# Recognition of an M15 metallopeptidase by a nanobody

The target, an M15 family metallopeptidase from Bacillota: MIFRYKHLVRLLDLDDEFIIDLQYYTSSNFFKKKFYNENECFLNESTALRLIKAKNAFKREGLLVKIWDAYRPVSVQAKMWETLPDNNYVAYPPSKDNKTYKYSHMNGQCVDLSLLDKNYRNVPMPTAFDDFSEKAGLDNNPDGIEKSNALLLKDKMIECGFTPYKNEWWHFYDKNEEPKEYLDFIF

The starting binder, a 124-residue nanobody: QVQLQESGGGLVQAGGSLRLSCAASGRTLSNYAFGWFRQAPGKEREFVAAISWKSGSSYDADSVKGRFAISRDNAKNTVYLQMNSLKPEDTAVYYCAAVDLYNPGSRDGVVSYWGQGTQVTVSS

Modelled complex:
């Protein structure tokens, strides 16, 4: 049985070869605050299918995918802004009157992820999640194993049809459909 | 909580076959992947193979690819490791492992539960 709400699906109902470690499900994040009630990964359905293609590409390299964030309810975005009203860290939540959507966590068309090796250990990466230093963007990272791993992630995600975000090595957009409506399905 | 009990280890000649079993008990086994790791004397524990409980999707280490096959029987709550074309290098204690797919705040690794292990010895 596959859970569905509008264009969202639960990722693990489609493919259970992911580790779900939502960084806003615990208080061990940049905001030091829990924002989700459940550690569940939801995505726009075609985005989830594309992510499964990427997971299979990583599997051929001996790598596993760990999910840090995916669908984020509009009300959670608003709570993040209330916690830290600073556009350098939190995008201002959408107006109810705005019908022009962007590719976003709020419509399930973005995913934040990292990698595990075959021993189920974290692959070394340039930063932790939510490290908004310039190291999170790869252009200023020194050469080394962490940068090489983040570039491997980036290159495989591009090959599978995702668009990277230059300032956050972990963040990818799915721009293969038009942007869908933002949702406030609470989990 | 998941409890794991391995069986099927023993002594086998090189080129032979052996099947390990791991009986799993606990609630919501579908939230886990299950796998086998092994540890030879003087070496660190290494991954052998894993299988998703719900889908049955699997993968294995390069060192055993084509020789070992992981499987599961949902009705018996059991994970198997079929080991063929065994080599002396396969001699190790084999551990069943459970990995919680819902693993928030994991720092190092995601293995949630280990079995006690079963010895496999491959003689020349």
């Amino acid at each position: 049985m596959i859970f569905r709400y509008k264009h969202l699906v639960r990722l693990l109902d489609l493919d259970d070869e992911f580790i779900i470690d939502l960084q806003y499900y615990t208080s061990s994040n940049f905001f030091k605050k829990k924002f989700y009630n459940e550690n569940e990964c939801f995505l726009n359905e075609s985005t989830a299918l594309r992510l499964i293609k990427a997971k299979n590409a990583f599997k051929r390299e001996g790598l596993l995918v760990k999910i840090w964030d995916a669908y984020r309810p509009v009300s959670v975005q608003a709570k993040m802004w209330e916690t830290l009203p600073d556009n350098n860290y939190v995008a201002y939540p959408p107006s109810k009157d705005n019908k022009t959507y962007k590719y976003s966590h709020m419509n399930g068309q973005c995913v934040d992820l990292s990698l595990l090796d075959k021993n189920y250990r974290n692959v070394p990466m340039p930063t932790a999640f939510d490290d908004f230093s310039e190291k999170a963007g790869l252009d200023n990272n020194p050469d080394g194993i962490e940068k090489s791993n983040a570039l491997l992630l980036k290159d495989k995600m591009i090959e599978c049809g995702f668009t990277p975000y230059k300032n956050e090595w972990w963040h990818f957009y799915d721009k293969n459909e038009e942007p869908k409506e933002y949702l406030d399905f609470i989990f | 909580q998941v409890q794991l009990q391995e069986s099927g280890g023993g002594l086998v000649q090189a080129g032979g076959s052996l099947r390990l079993s791991c009986a799993a008990s606990g609630r919501t086994l579908s939230n886990y992947a299950f796998g086998w790791f092994r540890q030879a004397p003087g070496k660190e524990r290494e991954f052998v193979a894993a299988i998703s409980w719900k889908s049955g999707s699997s993968y294995d280490a390069d060192s055993v690819k084509g020789r070992f096959a992981i499987s599961r029987d949902n009705a018996k709550n059991t994970v198997y490791l079929q080991m063929n074309s065994l080599k002396p290098e396969d001699t190790a204690v084999y551990y069943c492992a459970a990995v919680d797919l819902y693993n928030p705040g994991s720092r190092d690794g995601v293995v949630s539960y280990w079995g006690q292990g079963t010895q496999v010895t491959v003689s020349s």

The site consists largely of target loops. The binder's CDR2 meets the acidic target residues D16 and E17, while CDR3 runs across target L12, I20, Y25, N39 and E40. Framework and CDR3 residues together cover the target loop bearing K118, N119 and Y120.

All structures and binding outcomes here come from computation, not measurement. Numbering is sequential along each chain and follows no antibody scheme. Each variant is made from and compared with the reference, the best design so far.

## 1. S52H

The prediction for S52H is a large loss of binding. In CDR2, S52 hydrogen-bonds to target D16, whereas the histidine variant cannot be placed reliably on the target. The ring is probably too bulky to stand in for the hydroxyl.

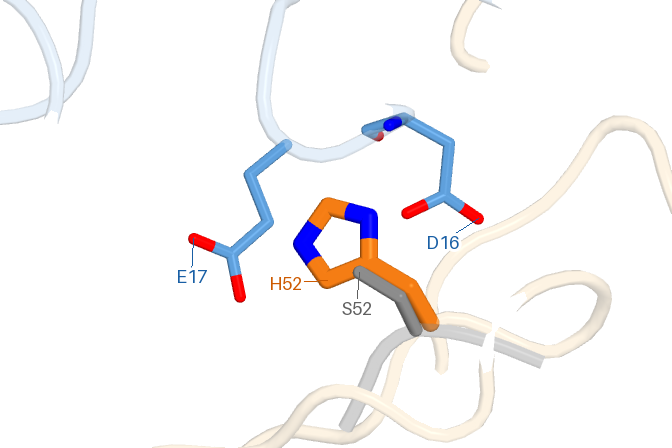
S52H, with the old side chain in gray, the new one in orange, and target D16 and E17 in blue. Each close-up shows one of several predicted models, with close polar atoms joined by dashes; the description keeps to bonds found in a majority of the models.

## 2. S106D

The binder bearing S106D is predicted to stick far less well than the reference. In CDR3, S106 grazes target D21, K66 and N122; aspartate grazes only D21. Elsewhere, binder S55 loses its backbone hydrogen bond to target D16, and binder Y59 loses its contacts with target L64 and Y120. Repulsion from D21 may shift the whole binder.

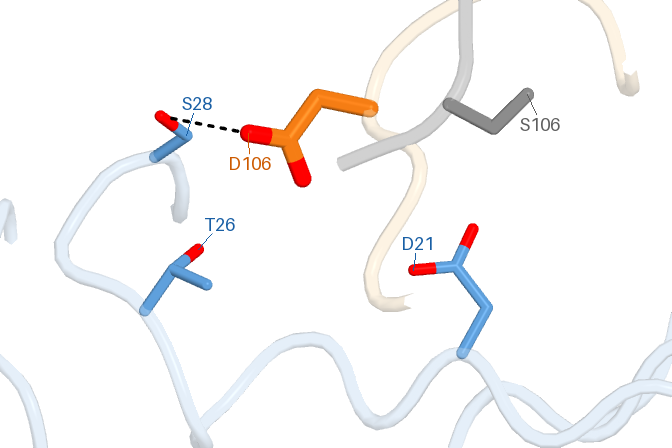
S106D with target D21, T26 and S28.

## 3. S55N

In the computational screen, S55N is predicted to weaken binding greatly. S55 of CDR2 hydrogen-bonds to target D16 through both backbone and side chain. Asparagine yields no dependable model of the complex, perhaps because its amide fits this geometry poorly.

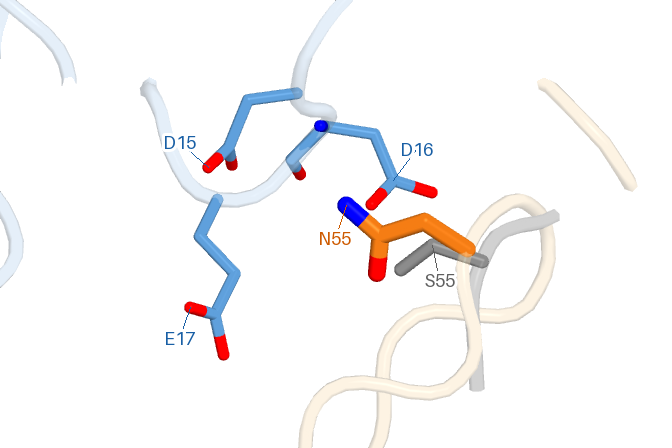
S55N laid onto the reference pose, with target D15, D16 and E17.

## 4. Y59W/D108W

Y59W/D108W yields a binder expected to grip much less firmly. In CDR2, W59 keeps the tyrosine's packing against target K59 and L64 and adds K118, but gives up the hydrogen bond to target Y120. Position 108 in CDR3 remains peripheral, and binder L101 no longer rests on target D16. The effects of the two tryptophans cannot be separated.

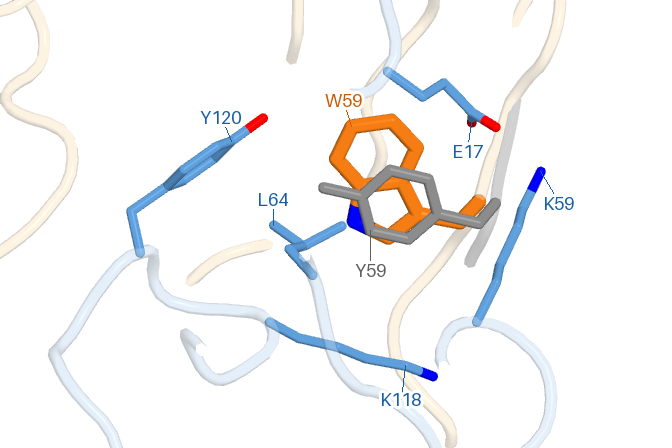
Y59W with target E17, K59, L64, K118 and Y120.

## 5. S55T/G105A

The binder receives S55T/G105A, and predicted binding declines steeply. In the reference, S55 bonds to target D16, and the backbone of G105 in CDR3 bonds to target D21. The variant has no well-defined bound position. Either threonine's branching or the loss of glycine's flexibility could be responsible.

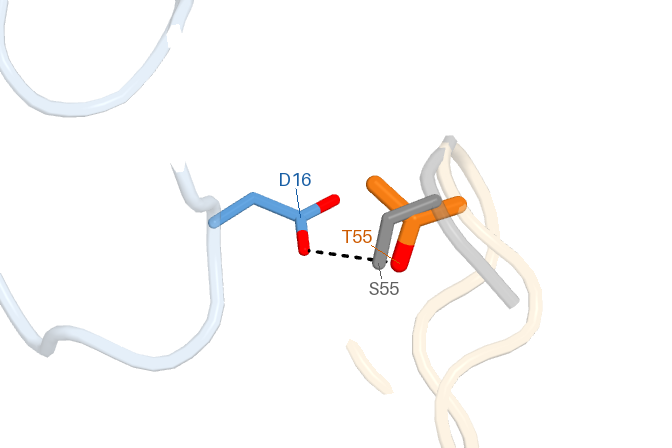
S55T with target D16.

## 6. A50Y

Swapping in A50Y is expected to leave a much weaker binder. A50 of CDR2 lightly touches target Y120, and with tyrosine no convincing complex emerges. A gap that accommodates a methyl group probably cannot take an aromatic ring.

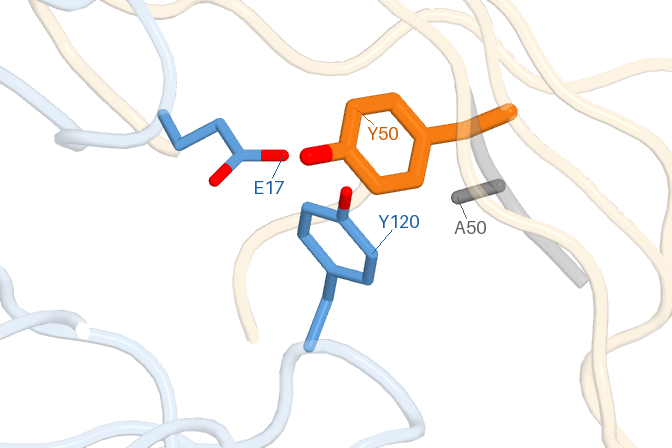
A50Y with target E17 and Y120.

## 7. D108Y

The computed verdict on D108Y is a large loss. Binder D108 only skims target Y120, R121 and N122, yet tyrosine leaves the binding mode uncertain. Such faint contacts do not explain the result, although both variants with an aromatic residue here fare badly.

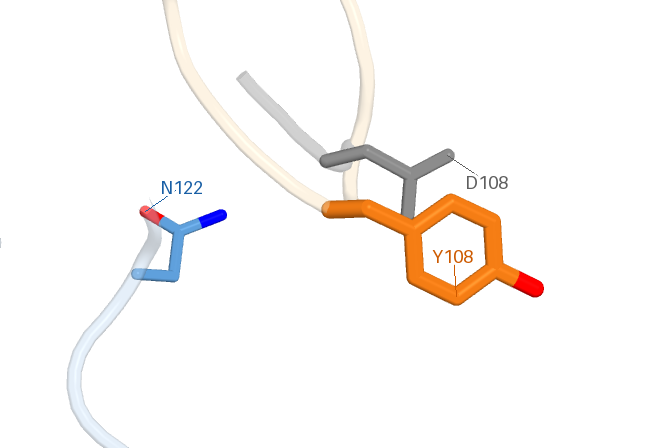
D108Y with target N122.

## 8. P104T

The binder bearing P104T is predicted to stick better than the reference. Threonine, like proline, rests against target Y25, so the contact changes lie elsewhere in CDR3. Binder Y102 gains packing against target I20 and a backbone hydrogen bond to target N39. Meanwhile, binder L101 loses its packing with target D16, and binder N103 its backbone bond to I20. Removing the proline ring may let the loop settle more favorably. P104T is carried forward.

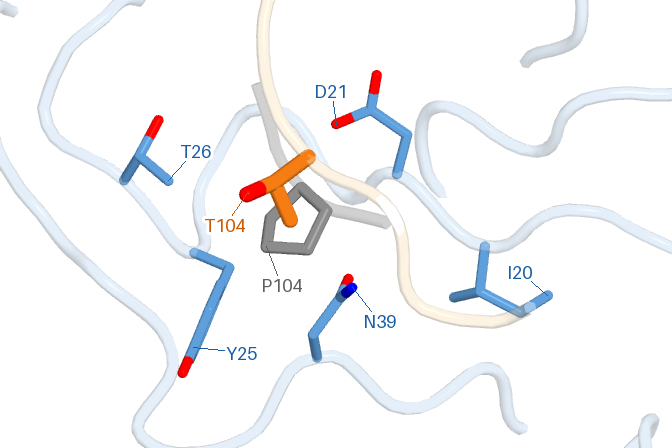
P104T with target I20, D21, Y25, T26 and N39.

## 9. Y102M

Computation predicts that Y102M weakens binding sharply. Y102 of CDR3 lies against target L12, I20, N39 and E40, hydrogen-bonding to E40 and, through its backbone, to N39. The methionine variant cannot be positioned with confidence. Its side chain plausibly lacks the polar tip needed to engage E40.

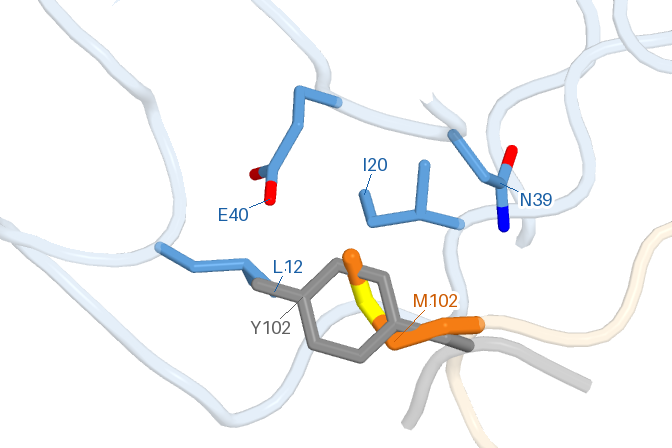
Y102M with target L12, I20, N39 and E40.

## 10. L101K

L101K yields a binder modelled to grip less firmly. This CDR3 residue keeps its backbone bond to target I20, but trades packing against target L12 for packing and a salt bridge with target D16. Binder N103 regains its bond to I20, while binder Y59 loses its packing with target L64. The new charge pair apparently fails to repay the lost hydrophobic contact.

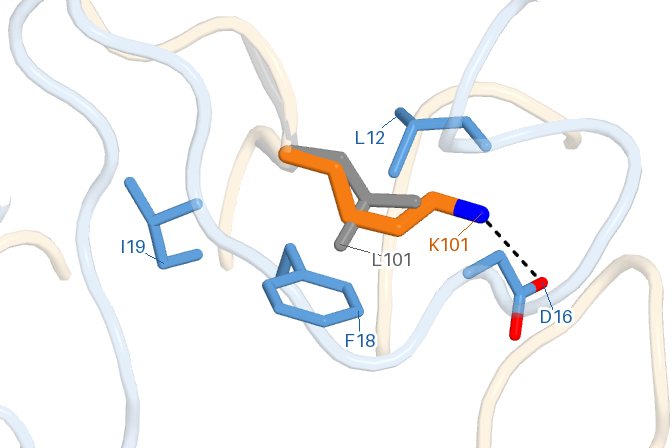
L101K with target L12, D16, F18 and I19.

## 11. S55K

The mutation S55K is made, and predicted binding stays about the same. Lysine gives up the side-chain hydrogen bond to target D16 but keeps the backbone one. It also lies along target L14, D15 and D16 and bonds to the backbone of target D13. These contacts seem to compensate, so size alone does not govern this position. The reference keeps serine.

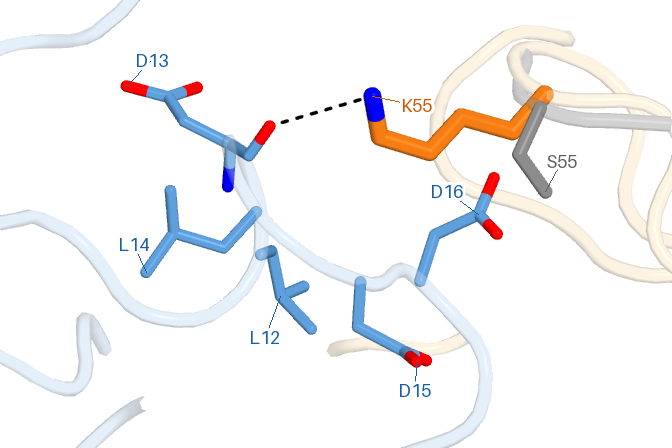
S55K with target L12, D13, L14, D15 and D16.

## 12. A33I/Y102R

Swapping in A33I/Y102R is expected to give a stronger binder. R102 retains the tyrosine's packing against target L12, N39 and E40 and forms a salt bridge with E40, though it loses the I20 contact and the backbone bond to N39. In CDR1, I33 brushes target D16, E17, I19 and Y120, where alanine has no lasting contact.

Binder S52 also gains a bond to the backbone of target D16, and binder L101 and N103 settle against target D16 and I19, respectively. This variant alone cannot divide the credit between the mutations. Both join P104T in the reference.

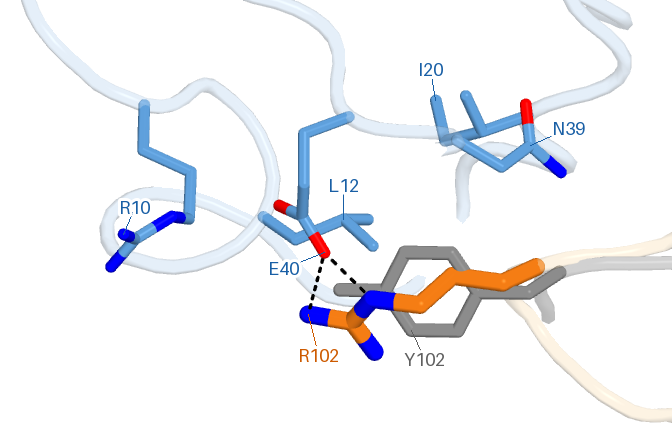
Y102R with target R10, L12, I20, N39 and E40.

## 13. Y59F

The prediction for Y59F is essentially no change. In this reference, binder Y59 packs only against target K59. Phenylalanine adds target L64 and Y120, and binder I33 also closes on Y120. The hydroxyl appears dispensable here, but the extra packing brings no clear benefit, and tyrosine stays.

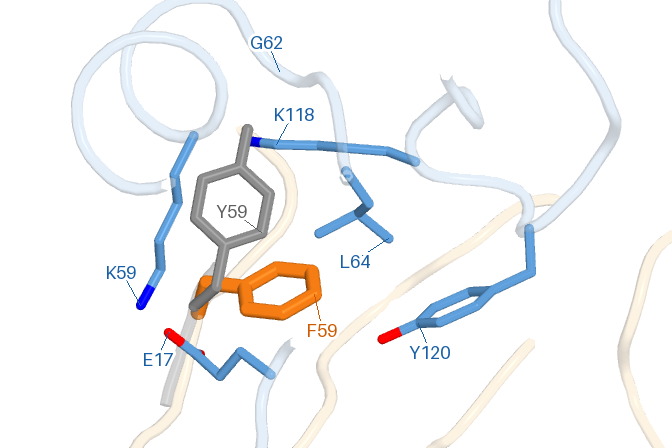
Y59F with target E17, K59, G62, L64, K118 and Y120.

## 14. L101K/R102Y

The binder bearing L101K/R102Y is predicted to stick less well than the reference. K101 again leaves target L12 and pairs with target D16. Y102 recovers its contact with target I20 and its bond to N39, but offers target E40 a hydrogen bond in place of a salt bridge. A charge pair at D16 does not seem to offset the combined losses.

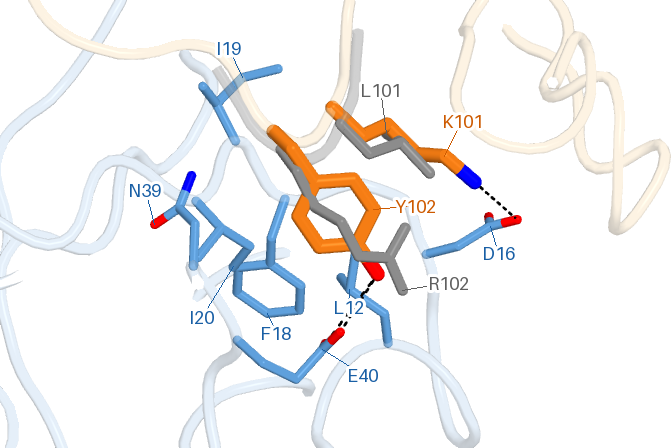
L101K/R102Y with target L12, D16, F18, I19, I20, N39 and E40.

## 15. R102Y

In the screen, R102Y alone is predicted to weaken binding. Tyrosine keeps the packing against target L12, N39 and E40, but the salt bridge becomes a hydrogen bond. Binder S52 loses its bond to the target D16 backbone, and binder N103 its packing with target I19. Because I33 remains, this comparison isolates a benefit of arginine, most likely its charge.

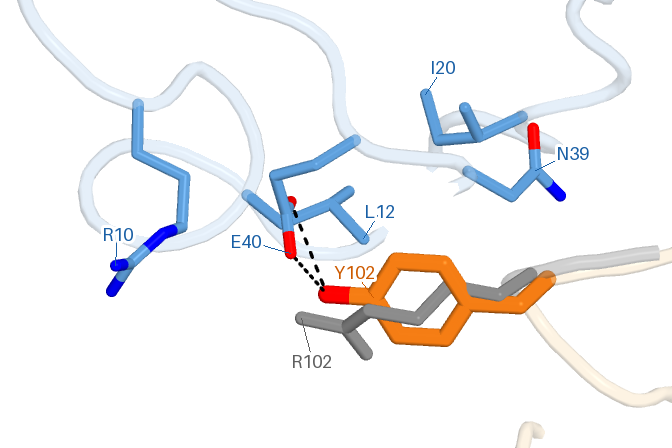
R102Y with target R10, L12, I20, N39 and E40.

## 16. V111Y

V111Y yields a binder computed to grip far less firmly. V111 of CDR3 makes only glancing contact with target Y120, and the tyrosine variant finds no credible placement. The larger ring may crowd Y120 or disturb the neighboring binder residue V110.

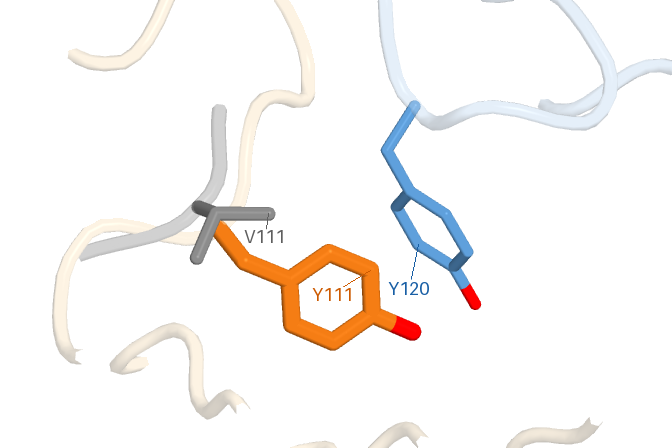
V111Y laid onto the reference pose, with target Y120.

## 17. R107Q

The binder receives R107Q, and predicted binding is about unchanged. R107 of CDR3 just reaches target N122, while glutamine makes no persistent contact. This side chain seems to contribute little, and the reference stands.

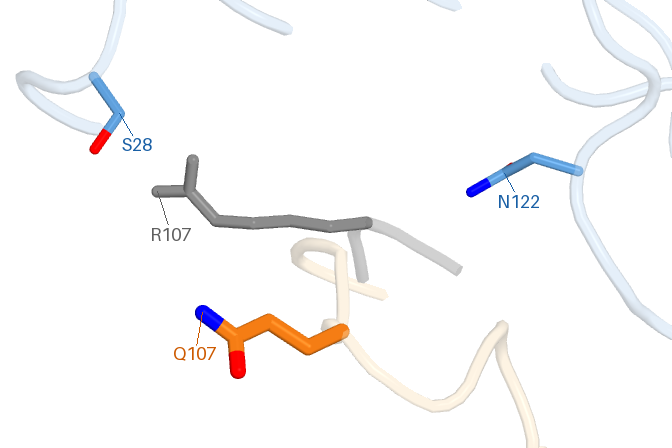
R107Q with target S28 and N122.

## What the target wants from a binder

The best design carries A33I/Y102R/P104T. It is predicted to bind far better than the starting nanobody, with a confidently modelled interface.

Its sequence: QVQLQESGGGLVQAGGSLRLSCAASGRTLSNYIFGWFRQAPGKEREFVAAISWKSGSSYDADSVKGRFAISRDNAKNTVYLQMNSLKPEDTAVYYCAAVDLRNTGSRDGVVSYWGQGTQVTVSS

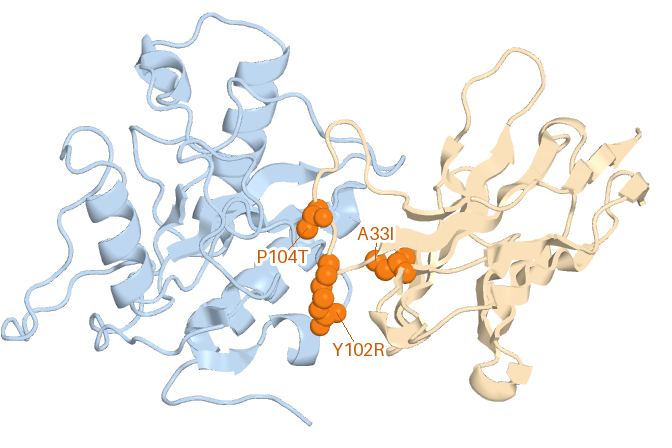
The final complex, with the target in pale blue, the binder in pale orange, and the side chains changed by A33I/Y102R/P104T as orange spheres.

In CDR3, the predictions favor hydrophobic leucine at 101 against target L12 and positively charged arginine at 102 paired with target E40. Threonine is preferred to proline at 104, beside target Y25 and T26. The backbones of binder L101 and N103 hold this loop to target I20.

In CDR2, they favor serines at 52 and 55 that hydrogen-bond to target D16, although lysine is tolerated at 55. Tyrosine or phenylalanine at 59 suits target K59. Target Y120 sits among nonpolar binder residues F37, F47, A50, V99 and V110, the last also bonding to its backbone. Binder I33 lies nearby, but its own contribution is untested.

The predictions disfavor bulky rings at binder positions 50, 52, 108 and 111, aspartate at 106 near target D21, asparagine at 55, lysine at 101 and methionine at 102. On this surface, a light contact need not mean spare room, and a new salt bridge may not be worth the packing it displaces.